How can a small helical protein grip a surface that mixes charged and nonpolar side chains, some on helices and others on a proline-rich loop? This site on acetylglutamate kinase from Alphaproteobacteria poses that problem for a 77-residue minibinder.

Target sequence: MMSRLIPHHAAPPSLADLDTIAAAAFAEIPEELRRHVADVLIRVEDFPDEDVEREMELESPFDLLGLYRGSAMDIHAFGGVPGSVDMILLYRRPILDYWCETGEDLSTLVRHVLIHEIGHHFGLSDDDMSRIEDEV

Starting binder: MSEEAIEAEREKIQWKLTYSLKRLMELIEEREEDWIEIGAELVRRIRRIAKEDAEFVSEELKEDIEYVIELFEEARQ

Computed backbone of the complex, before any changes:
């Protein structure tokens, strides 16, 4: 039974695959937006932490594709000092599930998630974000 | 379509189907709340992809799809 449940086809994109895709997608984001985040750390996780689920009031861990965190928010989670490096979290399982449902290209989806998280954090309008998404 | 573009599309379709099959297996094993409704949605997705992109779905993958869907249908009984 269990051996028949493990497909021998191409594996779904891994955490490492998404790390690579995210780095490439970030480099493609127009300078207009990228200049806001000169020193950002991009991390890929399978799902939001329970703390994030509670804070964001998620009905399902699949509801959140990414999250921008200022370093000040990380103080409470990790006991660090504020102001070192901001972080963008990308959630692998929600992203892959959305990708499988919509037919969208995975690299494009990741780029759009990055643009939306950065834009929302820095207060860009929906029009500005849509324009930036359409540029590349 | 170039050979390179065709192979890229085949790989993409295989990834989407493999991911969706794995998620359906996880639902069957874990039986989280609403797993039947979520599983039914996954079955519809898998069947849609397999039908719309049939040219990229190997016979072996078709057999795996049918096996996992049957397992889900038996489990929800």
């Amino acid at each position: 039974m269990m051996s028949r449940l493990i497909p021998h086809h191409a594996a779904p994109p891994s955490l490492a695959d998404l790390d690579t895709i995210a780095a490439a997608a970030f480099a493609e984001i127009p300078e207009e937006l990228r200049r806001h985040v000169a020193d950002v750390l991009i991390r890929v996780e399978d799902f939001p932490d329970e703390d994030v689920e509670r804070e964001m009031e998620l009905e399902s861990p699949f509801d959140l594709l990414g999250l921008y965190r200022g370093s000040a928010m990380d103080i409470h989670a990790f006991g660090g000092v504020p102001g070192s490096v901001d972080m963008i979290l990308l959630y692998r399982r929600p992203i892959l599930d959305y990708w499988c449902e919509t037919g969208e290209d995975l690299s494009t989806l990741v780029r759009h998630v990055l643009i939306h998280e950065i834009g929302h954090h820095f207060g860009l309008s929906d029009d500005d974000m849509s324009r930036i998404e359409d540029e590349v | 379509m170039s050979e390179e573009a065709i192979e890229a599309e085949r790989e993409k379709i295989q990834w989407k189907l493999t991911y969706s099959l794995k998620r359906l297996m996880e639902l069957i094993e874990e039986r989280e709340e609403d797993w039947i409704e979520i599983g039914a949605e996954l079955v519809r997705r898998i069947r849609r992809i397999a039908k719309e992109d049939a040219e990229f779905v190997s016979e072996e993958l078709k057999e795996d799809i049918e096996y996992v869907i049957e397992l889900f249908e038996e489990a929800r009984q």

All structures and outcomes here are computed predictions, untested by experiment. Each mutant makes one substitution in the binder and is compared with the parent sequence, meaning the best design so far.

Q: Binder K16, on helix 1, rests against target W99 and C100. Would the K16I mutant outcompete the parent sequence?

A: No, it is predicted to lose. No reliable pose emerges, but branched isoleucine may lack the reach and flexibility of lysine.

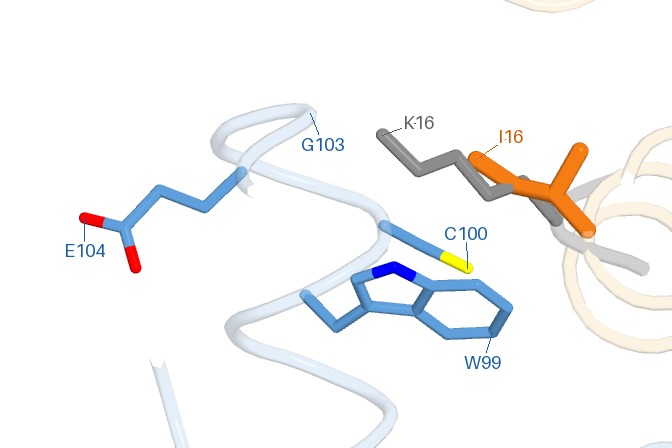
K16I is shown with the old side chain gray, the new one orange, and target W99, C100, G103 and E104 blue. In every panel, a dashed line is a polar contact in that particular model; the discussion ignores those that don't recur across predictions.

Q: Does K16N, which replaces the same lysine beside target W99 and C100, weaken binding?

A: Yes, predicted binding falls sharply, and the binder cannot be placed with confidence. Short, polar asparagine offers even less hydrocarbon for packing than isoleucine, which may explain the larger loss.

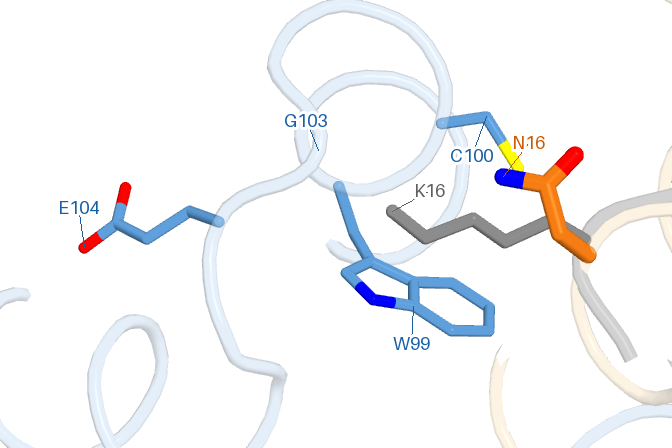
K16N is shown with target W99, C100, G103 and E104.

Q: Binder W15, on helix 1, touches target A10, P13 and W99 and hydrogen-bonds to the A11 backbone. Would you keep W15F or drop it?

A: Drop it; modelled binding suffers. Phenylalanine lies against target P12, P13 and W99, but it has no ring NH to bond with the loop backbone, probably a costly omission.

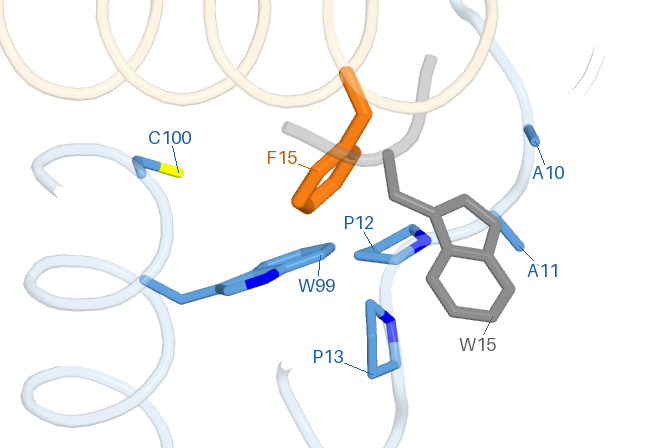
W15F appears among target A10, A11, P12, P13 and W99.

Q: Binder Y19, on helix 1, contacts target R93, L96, D97 and C100 and hydrogen-bonds to the side chain and backbone of R93. Is binding better after Y19Q, or not?

A: It is predicted to be far worse. The pose is uncertain, but a small polar amide may be a poor replacement for the ring's packing surface.

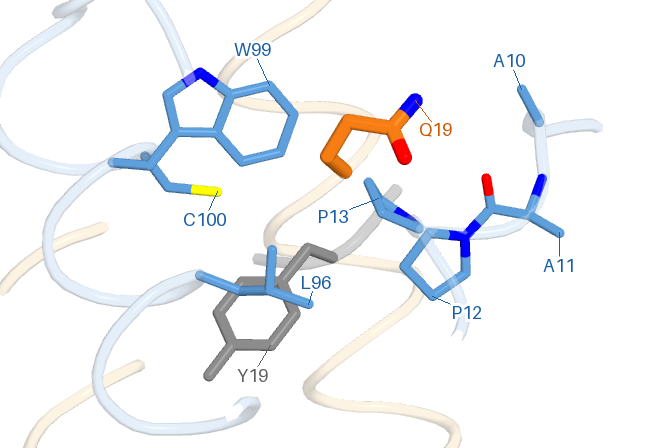
Y19Q appears with target P12, L96, W99 and C100.

Q: Could you say whether Y19H, which puts a different ring at this contact with the target helix, is favourable?

A: No, it is computed to be strongly unfavourable, with no dependable pose. Aromatic character alone seems insufficient when the ring is smaller and more polar.

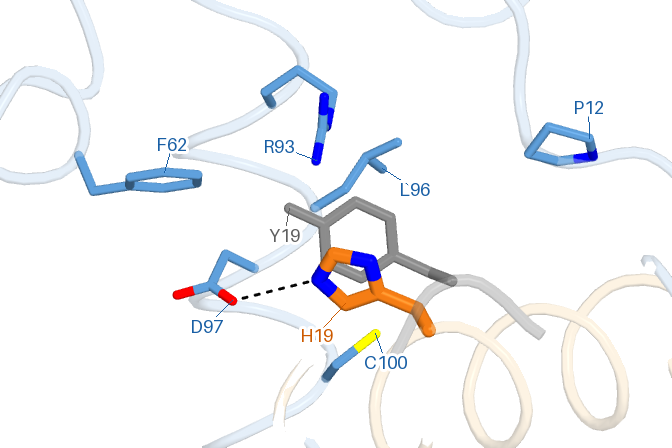
Y19H is drawn with target R93, L96, D97 and C100.

Q: Binder E41, on helix 2, makes no lasting contact with the target. Would E41H outcompete the parent sequence?

A: Yes, it is expected to, and this mutant becomes the parent sequence. Histidine touches and hydrogen-bonds to target E101, while binder M25 gains contact with target M2. Replacing an acid near E101 with a hydrogen-bond donor plausibly turns repulsion into attraction.

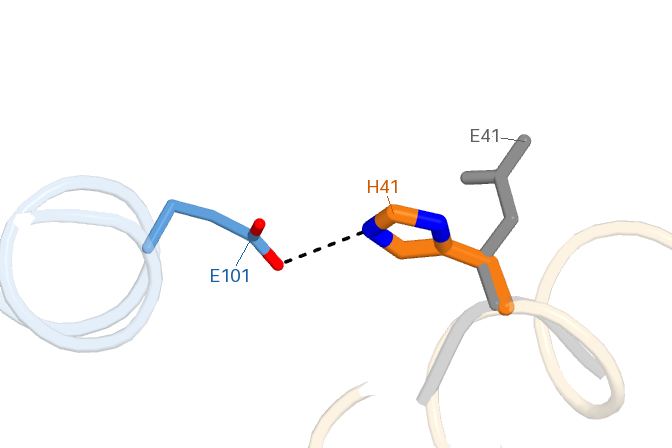
E41H is shown beside target E101.

Q: Binder R23, on helix 1, leans on target F62 and forms a salt bridge with D97, though it lies near the like-charged R93. Does R23Y weaken binding?

A: Yes, severely in the prediction. No trustworthy pose results, but tyrosine cannot make the salt bridge, which may outweigh any relief of repulsion.

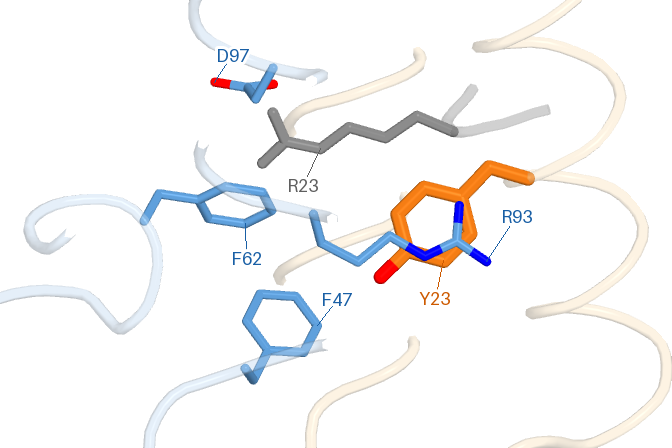
R23Y appears with target F47, F62, R93 and D97.

Q: Binder K22, on helix 1, touches target P12. Would you keep K22R or drop it?

A: Either way; predicted binding hardly shifts, so the parent sequence stays. Arginine meets target H8 instead, and nearby contacts rearrange. One long cation seems about as suitable as the other.

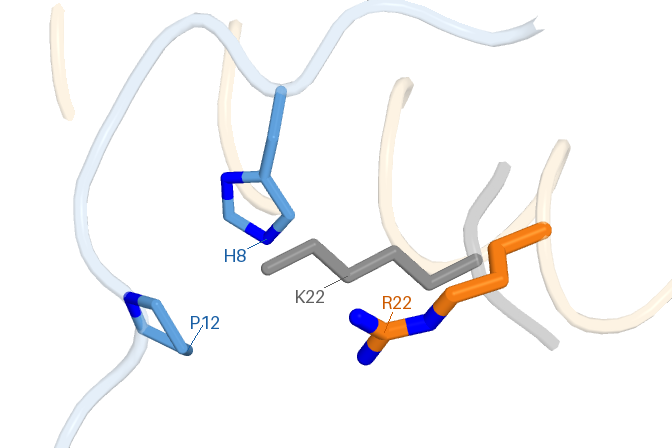
K22R is drawn with target H8 and P12.

Q: K22G removes that binder side chain from beside target P12 altogether. Is binding better, or not?

A: Better, the model predicts, and K22G joins E41H in the parent sequence. Glycine makes no persistent contact, so the contacts do not explain the gain. Perhaps lysine and arginine both crowd the target loop.

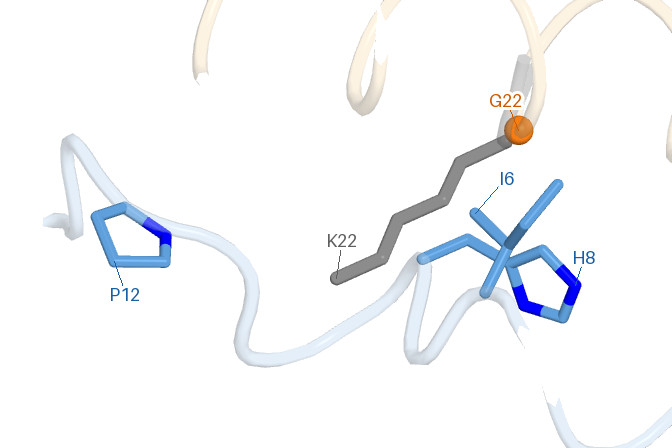
K22G is shown with target I6, H8 and P12.

Q: Binder Y19 retains its contacts with target R93, L96, D97 and C100 and now also hydrogen-bonds to D97. Is Y19Q favourable in this background?

A: No, it is again predicted to be very unfavourable, without a reliable pose. The substitutions carried forward apparently cannot compensate for the lost packing.

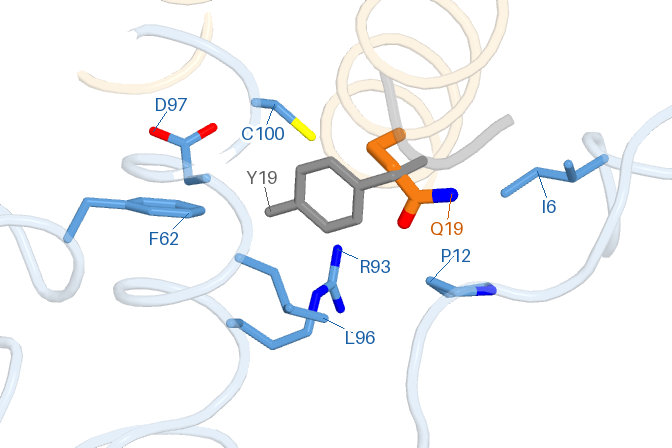
Y19Q is drawn with target P12, R93, L96, D97 and C100.

Q: Binder Y19 touches the acidic target residue D97. Would Y19R outcompete the parent sequence?

A: No, it is expected to lose badly, and its placement is uncertain. Any pairing with target D97 may fail to repay the cost of burying a charge near L96 and C100.

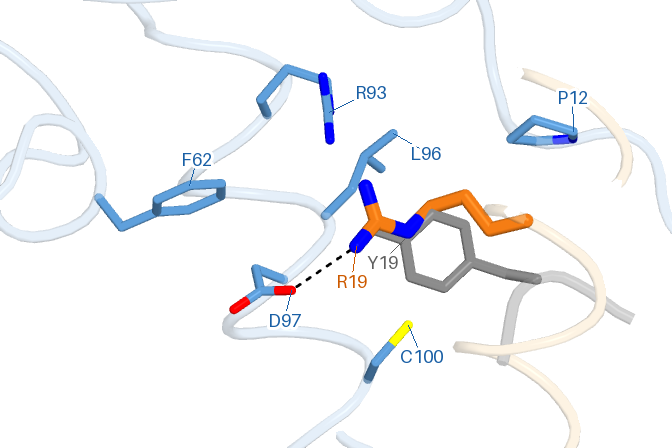
Y19R appears with target R93, L96, D97 and C100.

Q: Does Y19K, which puts a slimmer cation where tyrosine meets target L96 and D97, weaken binding?

A: Yes, modelled binding drops steeply, and no convincing pose is found. As with arginine, the charge probably suits water better than this patch.

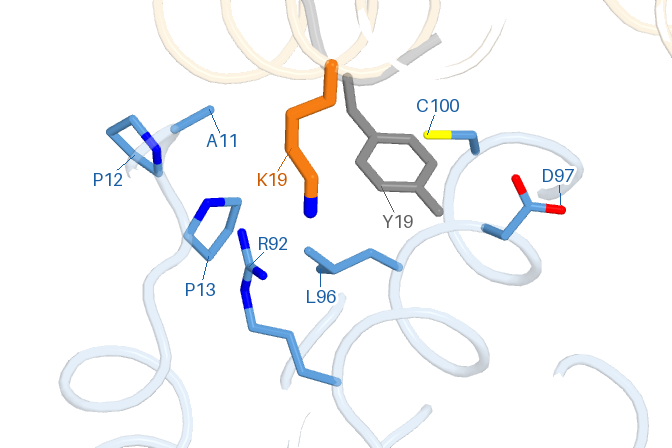
Y19K is overlaid on the parent's pose, with target P12, L96, D97 and C100.

Q: Binder R23 still touches target F62 and pairs with D97. Would you keep the charge reversal R23E or drop it?

A: Drop it; predicted binding suffers. The binder shifts, with glutamate pairing with target R93 and touching P12 and L96. Binder E26 gains a salt bridge to target R92, but binder K12 loses target W99, and binder W15 loses target P12 and P13. The new charge pairs may soften the loss relative to tyrosine without replacing the original fit.

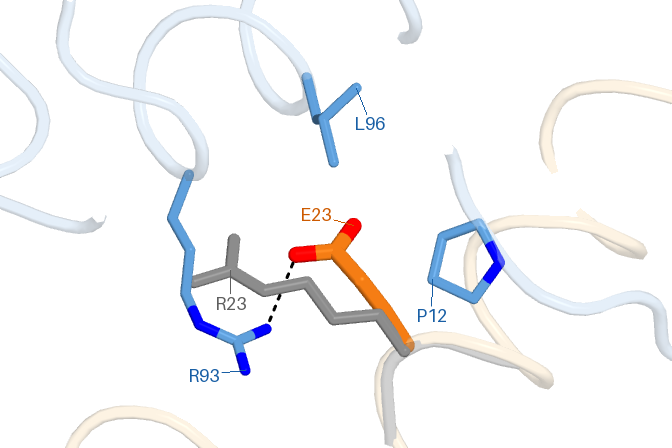
R23E is shown with target P12, R93 and L96, the parent overlaid on the mutant's pose.

Q: Binder E63, on helix 3, has no consistent target partner. Is binding better after E63L, or not?

A: Not better; it is computed to be about the same, and the parent sequence stays. Leucine also finds no partner, which likely explains the indifference, although binder H41 loses its packing against target E101.

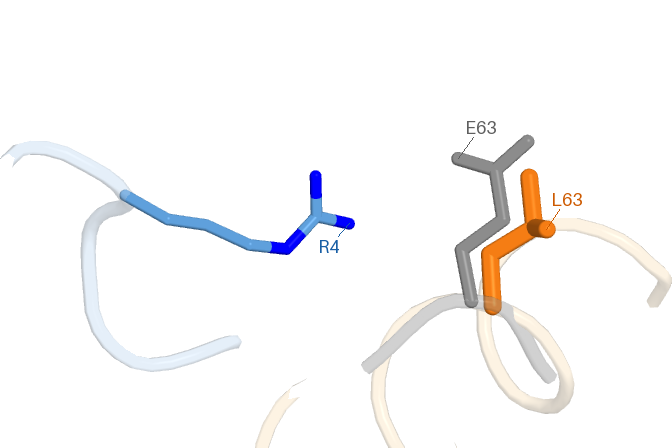
E63L is drawn with target R4.

Q: Could you say whether Y19L, which gives up the binder tyrosine's hydrogen bonds to target R93 and D97, is favourable?

A: Yes, it is predicted to be favourable, and it enters the parent sequence. Leucine nestles among target P12, L96, W99 and C100. This position seems to need nonpolar packing more than hydrogen bonds, which would also explain why glutamine, histidine, arginine and lysine fare so much worse than tyrosine.

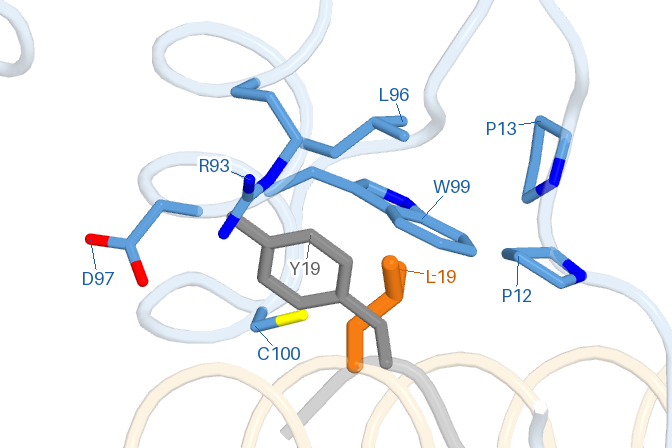
Y19L appears among target P12, L96, W99 and C100.

Q: Binder D64, on helix 3, hydrogen-bonds to target H9 in the starting design but has no stable contact in the parent sequence. Would D64S outcompete that parent?

A: No, it is predicted to lose by a wide margin, with no dependable pose. The contacts do not account for this. Aspartate might support the binder's helix or contribute longer-range attraction.

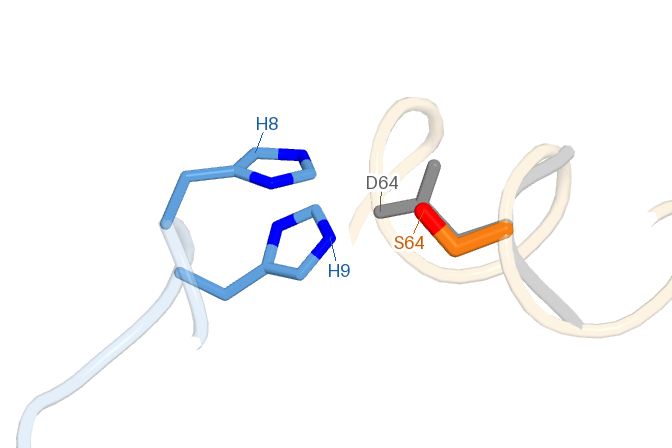
D64S is overlaid on the parent's pose, with target H8 and H9.

The best design in the series is E41H/K22G/Y19L. It has a confidently modelled interface and is predicted to bind far better than the start.

Final binder: MSEEAIEAEREKIQWKLTLSLGRLMELIEEREEDWIEIGAHLVRRIRRIAKEDAEFVSEELKEDIEYVIELFEEARQ

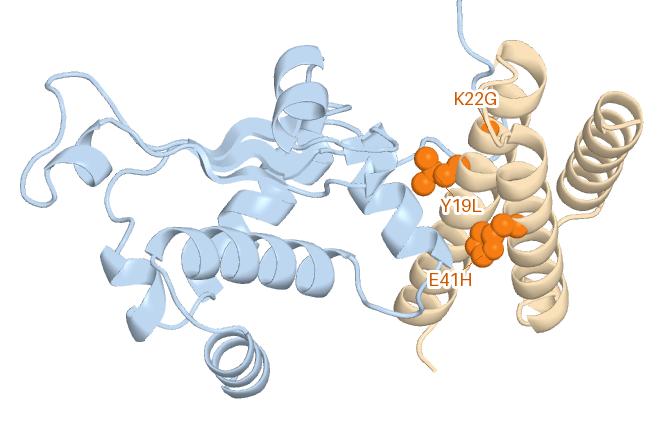
The whole final complex shows the target in pale blue and the binder in pale orange, with orange spheres marking Y19L, K22G and E41H.

For this target, the predictions favour a nonpolar centre on binder helix 1. Tryptophan at 15 covers the target's proline-rich loop and bonds to its backbone, leucine at 19 fits between that loop and the target helix, and a long, flexible lysine at 16 lies across target W99 and C100. At binder position 22, glycine is preferred to a long cation.

Around that centre, they favour complementary polar groups: binder R23 for target D97, and binder H41 for target E101. Binder R45 and R48 also pair with this acidic patch, and binder E26 with target R93, though no mutant tests those positions. The models argue against strongly polar or charged residues at binder position 19, shorter side chains at 16, and giving up W15, R23 or D64, even though that aspartate shows no steady contact in the final complex.